The target is a small DUF4926 domain-containing protein from Pseudarthrobacter. The site on it is a group of strands and loops rich in arginine and lysine, with a few acidic residues and a hydrophobic patch that takes in part of the N-terminal tail.

Target sequence: MSKPKPLAVFRDSEEHPMNEVLADFIGSVVTVTRKDGRRHWGLLRPEVLDDYEVVMPDTGAPLATFDRQEIVELAVWSEA

The binder is an antibody Fv, which starts as: VH: QVQLQESGPGLVAPSQSLSITCTVSGFSLTDSGVNWVRQPPGKGLEWLGMIFSDGDAYYNSALKSRLSISKDNSKSQVFLKMNSLHTDDTARYYCARIGELKTDYWGQGTTLTVSS VL: DIVLTQSPASLSASVGETVTITCRASGNVAFYLAWYQQKQGKSPQLLVYSASKLADGVPSRFSGSGSGTQYSLKINSLQPEDFGSYYCQHDDDDSYTFGGGTKLEIK

Predicted starting complex, target first:
């Protein structure tokens, strides 16, 4: 279910590099937007090495895995 | 500099298949996805499907059984195929780039007429 | 699937007027909503993305707003080149959907 309004929205930039921003929001419900325009919603968790995943918040079922370099926007829906 | 151009058969008989090619330039299909959208004469926009940089494709659920989207990254081409054409499939067919946050560039479209 | 309902379906207005077009979603689309303009015989062109952000080169008389399920496109001080059709659009992980469109005609 889509959320009414995000707590924060971050775009990849020199001042807010996405590879650093993603680490700060592990444990939050987020939507990530990839370079090719695909979006993924879920609870943000780390994966091996530099990868991340989103999972279904209530079940932990995996929804998507991505490299931090693929992400151009992070919308945060919940606090960690 | 970013350009998309559709090319297709123009006129096709009912029950046959459609194949339209979207040729892109100014960006790489490994970096951006592509949408397919059609517009029947005098009517609104109807989303057909999309393909992302990794080759995963998604389709309008009402048309899914008749649609196939694929691409050739090296030729900078995206292909739309639709089987079992009806006269209702008469429309202008567009491809459009899925940019990072927005669908920002559209082709001029190509007209398909489905008629006996 | 999300359904987008635009209103009005058609609208007549004079140059210099301000108009508002609305888009109602069947579910919460957050800010993942865009607006397109299509002039007669032309391809659609992006006006607004992320609910309120203007695409490059779009005049500031256009503005988008809304949250949740209710969104609007406002055009201040209509110009002759603004007449045409307008579509809202939402996308999620695996689908895109367009509103039914609003035709803006000169009075």
């Amino acid at each position: 279910m889509s959320k009414p309004k995000p707590l924060a929205v971050f775009r990849d930039s020199e001042e807010h590099p996405m590879n650093e921003v993603l680490a700060d929001f592990i444990g939050s419900v987020v939507t990530v937007t990839r370079k090719d325009g695909r979006r993924h919603w879920g609870l943000l968790r780390p994966e091996v090495l530099d990868d991340y995943e989103v999972v279904m918040p209530d079940t932990g079922a995996p929804l998507a895995t991505f490299d931090r370099q693929e992400i151009v926007e992070l919308a945060v829906w919940s606090e960690a | 500099q970013v350009q998309l151009q559709e090319s297709g058969p123009g006129l096709v008989a009912p029950s046959q298949s459609l194949s339209i090619t979207c040729t892109v330039s100014g960006f790489s299909l490994t970096d951006s996805g592509v949408n397919w959208v059609r517009q029947p004469p005098g009517k609104g926009l109807e989303w057909l499907g999309m393909i992302f940089s990794d080759g995963d494709a998604y389709y309008n659920s009402a048309l899914k059984s008749r649609l196939s989207i694929s691409k050739d990254n090296s030729k900078s081409q995206v292909f739309l195929k639709m089987n079992s054409l009806h006269t209702d499939d008469t429309a202008r067919y567009y491809c459009a780039r899925i940019g990072e946050l927005k669908t920002d560039y559209w082709g001029q479209g190509t007209t398909l007429t489905v008629s006996s | 699937d999300i359904v987008l309902t635009q209103s009005p379906a058609s609208l007549s207005a004079s140059v210099g007027e301000t108009v508002t077009i609305t888009c109602r979603a069947s579910g919460n689309v957050a800010f993942y909503l865009a607006w397109y303009q299509q002039k007669q015989g032309k391809s659609p062109q992006l006006l607004v993305y992320s609910a309120s952000k203007l695409a490059d080169g779009v005049p500031s008389r256009f503005s988008g707003s809304g949250s949740g399920t209710q969104y609007s496109l406002k055009i201040n001080s209509l110009q002759p080149e603004d007449f045409g059709s307008y579509y809202c659009q939402h996308d999620d992980d695996d689908s895109y959907t367009f509103g039914g469109g609003t035709k803006l005609e000169i009075k």

Binder residues carry H: for the heavy chain or L: for the light chain, and target residues have no prefix. Numbering runs sequentially along each chain and follows no antibody scheme. All structures here are predicted, and every binding outcome is computed from them rather than measured.

At the start, CDR-H2 holds the target's D36 and R38, CDR-H3 lies against K35 and the neighboring strands, and the light chain covers R11, R39 and the hydrophobic patch. Each variant is built on the best design so far and compared with it.

## Variant 1: H:D31Y

H:D31, in CDR-H1, only grazes K35 and D36. The modeled complex suggests that tyrosine here leaves binding about the same. The ring is just as loosely engaged, which probably explains why new light-chain contacts with K5 and R39 are the only visible change. The substitution is not kept.

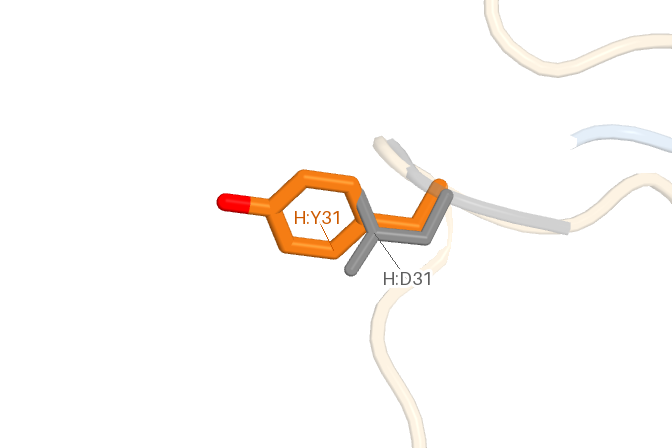
H:D31Y, with no target residue near enough to draw; close-ups show the old side chain in gray, the new one in orange and target residues in blue. Here and below, any dashes link polar atoms that lie close in one sampled model; the text counts only contacts that most of the models share.

## Variant 2: H:G33D/H:I98T

H:G33 in CDR-H1 brushes D36, and H:I98 in CDR-H3 brushes D36 and G37. Predicted binding after this pair is worse, and it is dropped. The variant has no reliable pose to inspect. An aspartate beside D36 could bring both crowding and repulsion, but the two effects of the pair cannot be separated.

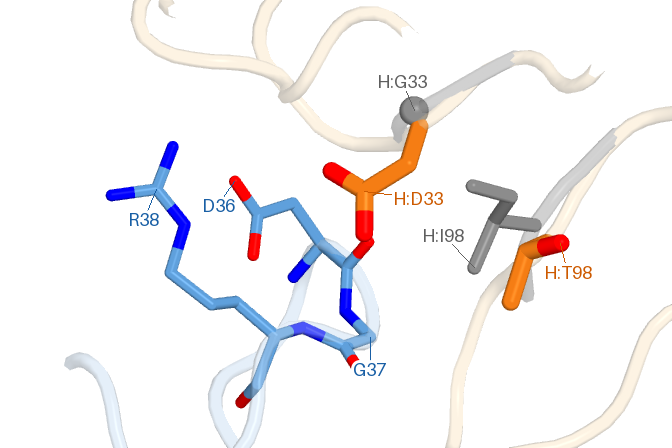
H:G33D/H:I98T overlaid on the earlier pose, with D36, G37 and R38.

## Variant 3: H:G99E/L:Y32F/L:D91T

H:G99 in CDR-H3 lightly touches K35, D36 and G37. L:Y32 in CDR-L1 rests on T31 and R39, and L:D91 in CDR-L3 forms a salt bridge with R39. The computed effect is unfavorable, so the starting design stays. The model cannot place this variant with confidence. Altering two partners of R39 at once is one plausible cause, and adding an acid near D36 is another.

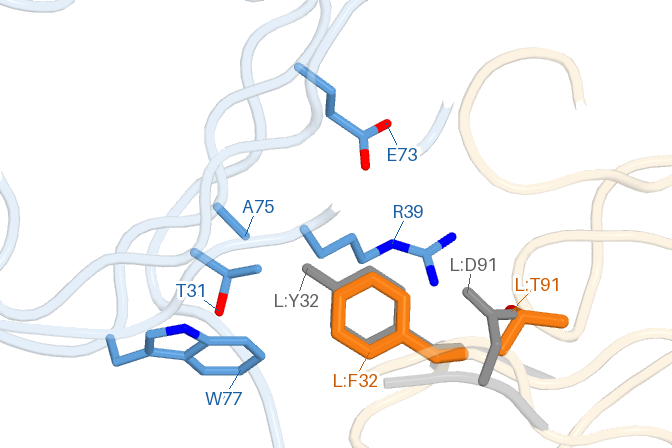
L:Y32F and L:D91T on the earlier pose, with T31, R39, E73, A75 and W77.

## Variant 4: L:K53Y

L:K53, in CDR-L2, lies against R11, putting two positive charges close together. When tyrosine is modeled here, the complex is essentially unaffected. The ring also lies against R11, so removing the like charge is apparently not enough to help. The lysine stays.

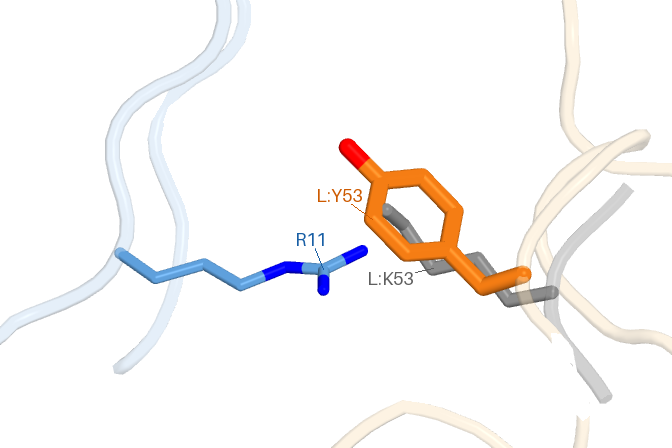
L:K53Y beside R11.

## Variant 5: H:S53G/H:G99S/L:Y49F

H:S53 in CDR-H2 hydrogen bonds to D36 through both side chain and backbone. H:G99 skims the same loop, while the framework residue L:Y49 has no lasting target contact. The model suggests that this trio loosens binding, and it is discarded. No dependable pose emerges. Losing the serine hydroxyl at D36 is a reasonable suspect, though it is not tested alone.

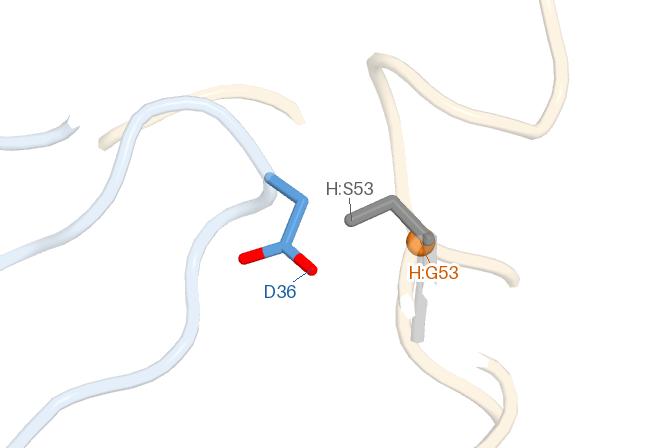
H:S53G beside D36.

## Variant 6: L:Y32L

This time L:Y32, which rests on T31 and R39, changes by itself. Predicted binding with leucine is worse than that of the best design so far, and the pose becomes uncertain. A branched aliphatic side chain probably cannot replace the flat, polar-tipped ring that tyrosine sets against the arginine. Tyrosine stays.

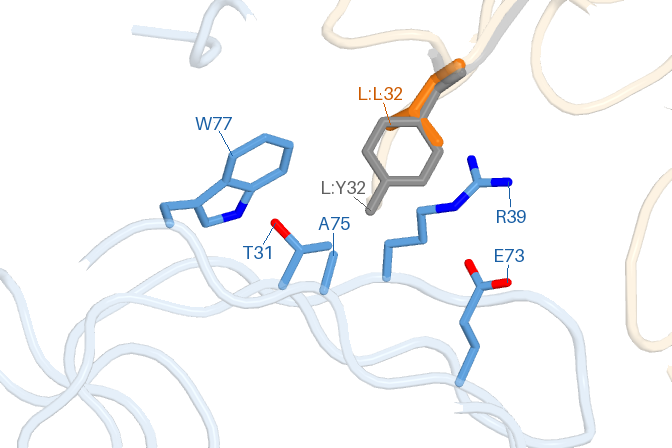
L:Y32L superposed on the earlier pose, with T31, R39, E73, A75 and W77.

## Variant 7: H:F52E/H:Y58W/L:N28Y

In CDR-H2, H:F52 lies against D36 and R38, and H:Y58 against R38. L:N28 in CDR-L1 touches P4. Together the substitutions are predicted to be unfavorable, and none is kept. Without a trustworthy pose the cause is open, although trading an aromatic ring for an acid next to D36 looks costly.

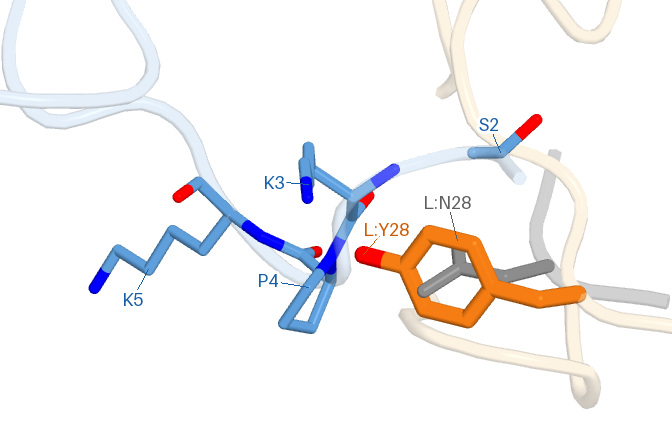
L:N28Y on the earlier pose, with S2, K3, P4 and K5.

## Variant 8: H:E100G

H:E100, in CDR-H3, presses against K35 and V72. With glycine in its place, the modeled complex is stabilized, and this becomes the best design so far.

H:G100 makes a backbone-to-backbone hydrogen bond with K35, and L:F31 gains contact with E73. The glutamate had no salt bridge with K35 to lose. Removing it likely lets the loop settle close enough for the main chains to pair.

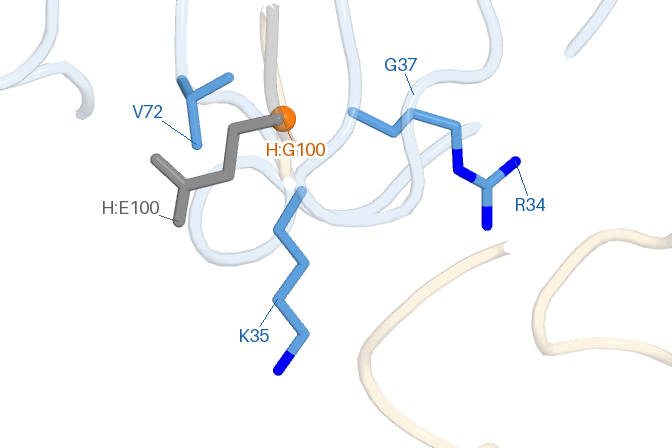
H:E100G with R34, K35, G37 and V72.

## Variant 9: L:K53E

L:K53 still holds its positive charge next to R11. The modeled complex suggests that reversing the charge tightens binding, and the substitution is carried forward.

L:E53 keeps the packing against R11 and adds a salt bridge. Since neutral tyrosine made no real difference earlier, the gain seems to come from attracting the arginine, beyond simply relieving repulsion.

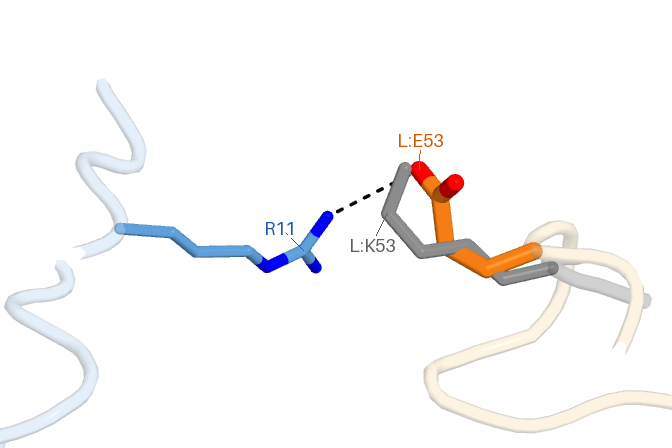
L:K53E beside R11.

## Variant 10: L:S50Y

L:S50, in CDR-L2, hydrogen bonds to R11. Binding with tyrosine here is predicted to be worse, so serine stays. The tyrosine gives up R11 to touch and hydrogen bond with E73, while L:F31 loses E73 and A75, and H:F52 loses G37. The large ring appears to buy its own contact at the expense of the wider fit.

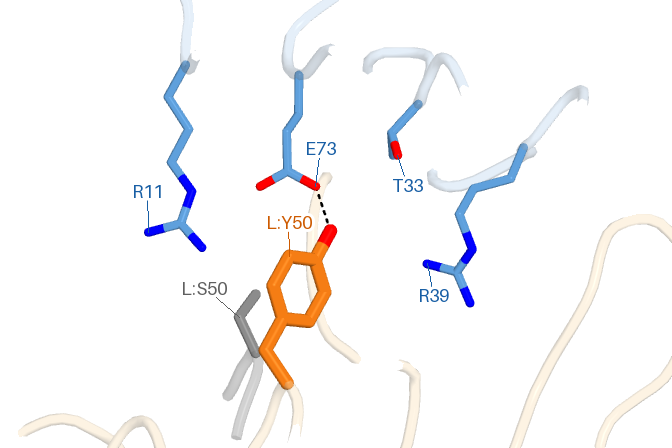
L:S50Y with R11, T33, R39 and E73.

## Variant 11: H:G55S/H:L101S/L:D93E

H:G55 in CDR-H2 makes no consistent target contact. H:L101 in CDR-H3 sits against R11, T33, V72 and E73, and L:D93 in CDR-L3 just reaches R39. The computed effect is favorable, and all three substitutions join the best design so far.

H:S101 hydrogen bonds to R39 and E73, and L:E93 lies against R39. H:S55 remains out of contact, and L:F31 lets go of E73. A hydroxyl plausibly suits these charged surroundings better than leucine does, but the credit belongs to the group.

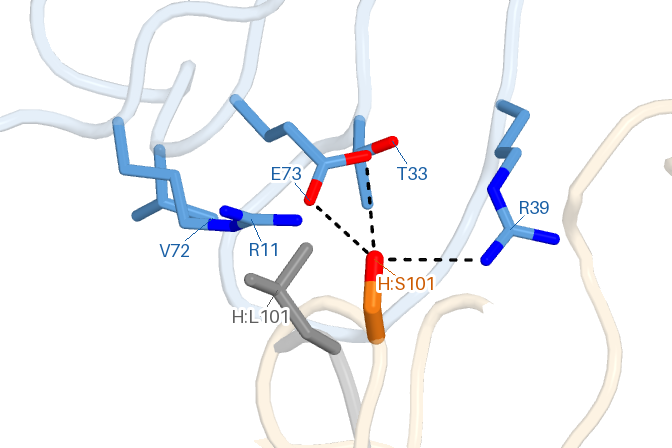
H:L101S with R11, T33, R39, V72 and E73.

## Variant 12: H:S32Y

H:S32, in CDR-H1, makes only glancing contact with D36. When tyrosine is modeled here, the complex is about as stable as before, and the substitution is set aside. The ring meets K35, while neighboring H:D31 exchanges a salt bridge with K35 for a backbone-to-backbone hydrogen bond with D36. The gains and the loss may cancel.

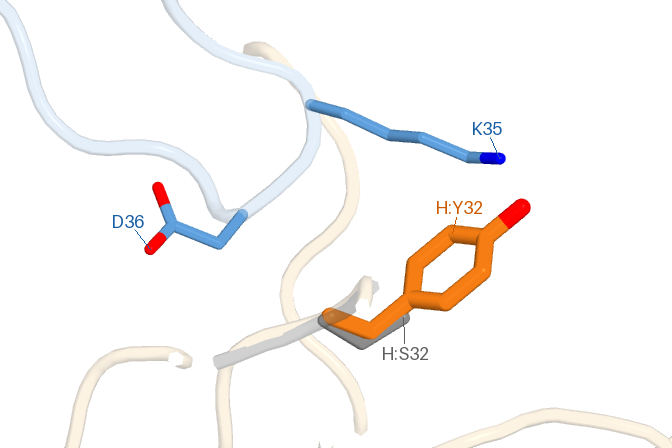
H:S32Y with K35 and D36.

## Variant 13: H:D31E/H:G100Q/H:S101G

H:D31 has its salt bridge with K35, H:G100 pairs with the K35 backbone, and H:S101 hydrogen bonds to R39 and E73. The model suggests that changing all three loosens binding greatly, and the variant is rejected.

H:E31 touches K35 without the salt bridge. H:Q100 rests on V72 and loses the backbone pairing, much like the original glutamate. H:G101 has only a backbone hydrogen bond to R39, and other contacts with G37, R38 and R39 also go. The large drop probably reflects these combined losses.

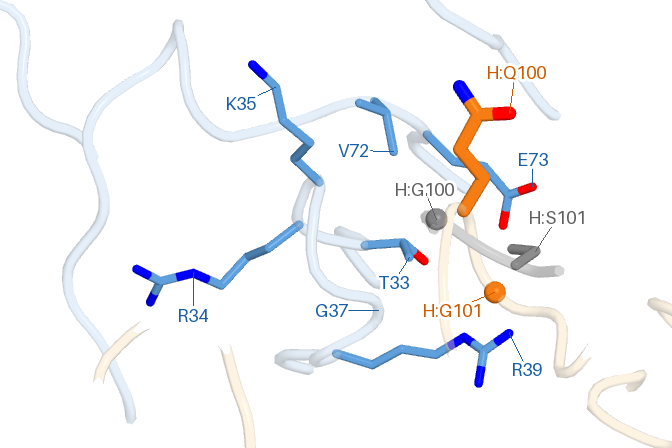
H:G100Q and H:S101G with T33, R34, K35, G37, R39, V72 and E73.

## Variant 14: H:F52L/H:S53Y/L:Y32W

H:F52 covers D36, G37 and R38, H:S53 hydrogen bonds to D36, and L:Y32 now rests on R39 and W77. Predicted binding after these substitutions is far worse, and none is kept.

H:L52 loses G37, H:Y53 gives up the side-chain bond to D36, and L:F31 loses W77. Yet H:Y53 gains a hydrogen bond to R34, and L:W32 reaches T31 and bonds to E73. The contacts alone do not explain so large a decline.

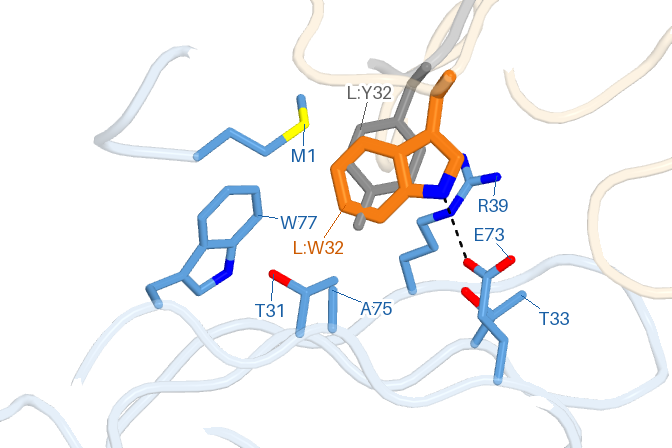
L:Y32W with M1, T31, T33, R39, E73, A75 and W77.

## Variant 15: H:S32Y/L:S50T

H:S32 lies at the edge of D36, and L:S50 hydrogen bonds to R11. The pair is computed to favor binding and becomes the best design so far.

H:Y32 again meets K35, with H:D31 pairing to the D36 backbone. L:T50 preserves the bond to R11, and the framework residue L:G68 gains a backbone bond with P4, although L:Y32 leaves W77 and L:E93 leaves R39. Because H:S32Y alone was neutral, threonine likely makes the difference, by itself or together with the tyrosine. Unlike the ring tried at L:50, it adds little bulk and keeps the hydroxyl near R11.

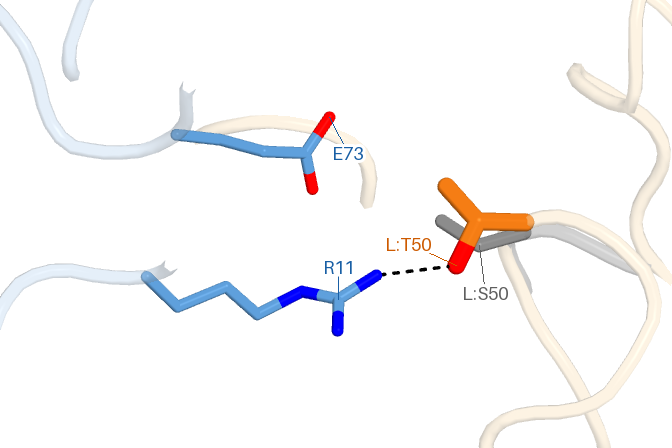
L:S50T with R11 and E73.

## Variant 16: L:Y32H

L:Y32 now packs only against R39. With histidine here, the modeled complex is destabilized, so tyrosine stays. Histidine still touches R39, but the framework residue L:S67 loses K5. The contacts say little about why; the smaller ring may cover the arginine less well.

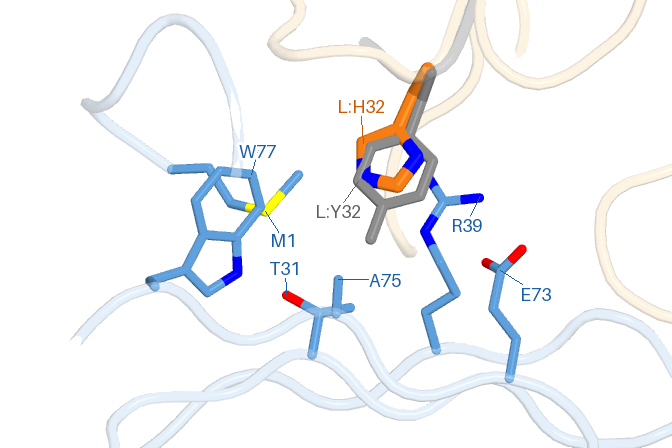
L:Y32H with M1, T31, R39, E73, A75 and W77.

## Variant 17: L:D91W

L:D91 holds R39 through a salt bridge and a backbone hydrogen bond. The model suggests that tryptophan loosens binding, and aspartate is retained. L:W91 keeps the backbone bond and lies against G37 and R39, but the added packing apparently cannot make up for the lost charge pair.

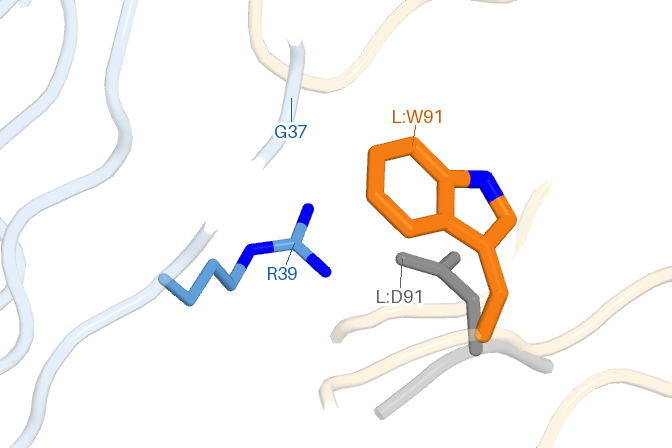
L:D91W with G37 and R39.

## Variant 18: H:G99A

H:G99 is only just in contact with K35. Predicted binding with alanine is on par with the best design so far, and glycine stays. The contact remains marginal, and L:S67 slips off P4. There seems to be room for a methyl group but little for it to gain.

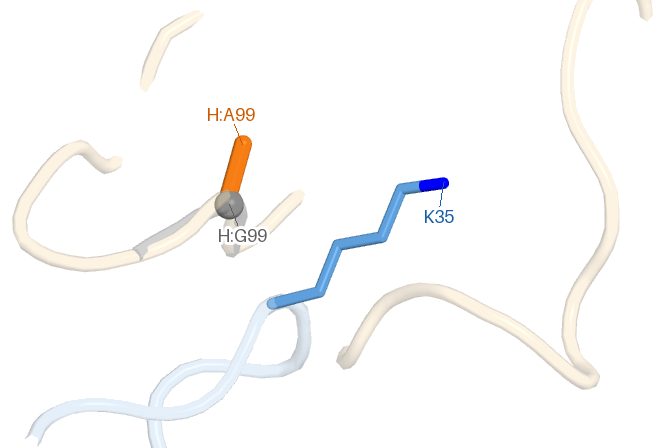
H:G99A beside K35.

## What this target wants

The best design overall is variant 15, which carries H:S32Y/H:G55S/H:E100G/H:L101S/L:S50T/L:K53E/L:D93E. It has a confidently modeled interface and is predicted to bind far better than the starting design.

Final sequence: VH: QVQLQESGPGLVAPSQSLSITCTVSGFSLTDYGVNWVRQPPGKGLEWLGMIFSDSDAYYNSALKSRLSISKDNSKSQVFLKMNSLHTDDTARYYCARIGGSKTDYWGQGTTLTVSS VL: DIVLTQSPASLSASVGETVTITCRASGNVAFYLAWYQQKQGKSPQLLVYTASELADGVPSRFSGSGSGTQYSLKINSLQPEDFGSYYCQHDDEDSYTFGGGTKLEIK

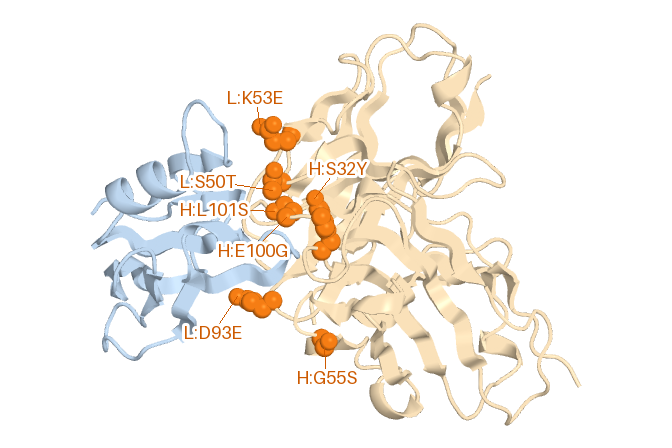
The final complex, with the target in pale blue, the binder in pale orange and side chains that differ from the start as orange spheres.

The predictions favor an acidic partner for each of the site's main arginines: L:E53 for R11, L:D91 for R39, and H:D54 and H:D56 for R38, though that last pair was never varied. Small hydroxyl residues supply hydrogen bonds, with L:T50 at R11, H:S53 at D36, and H:S101 at R39 and E73.

The K35–D36 loop is held largely through its backbone, by H:G100, H:D31 and H:G33, and glycine at H:100 is favored over a long side chain. Aromatic packing comes from H:F52 across D36 to R38, L:Y32 on R39, and L:F31 on P6, V9 and A75. L:N28, L:A30, L:S67 and L:G68 hold the N-terminal tail.

The predictions argue against a bulky ring at L:50 or L:91, leucine or histidine at L:32, and a positive charge at L:53. Variants that put an acid at H:33, H:52 or H:99, near D36, also fare worse, though always alongside other substitutions. Extra packing is a poor trade in these models when it costs a well-placed salt bridge or hydrogen bond.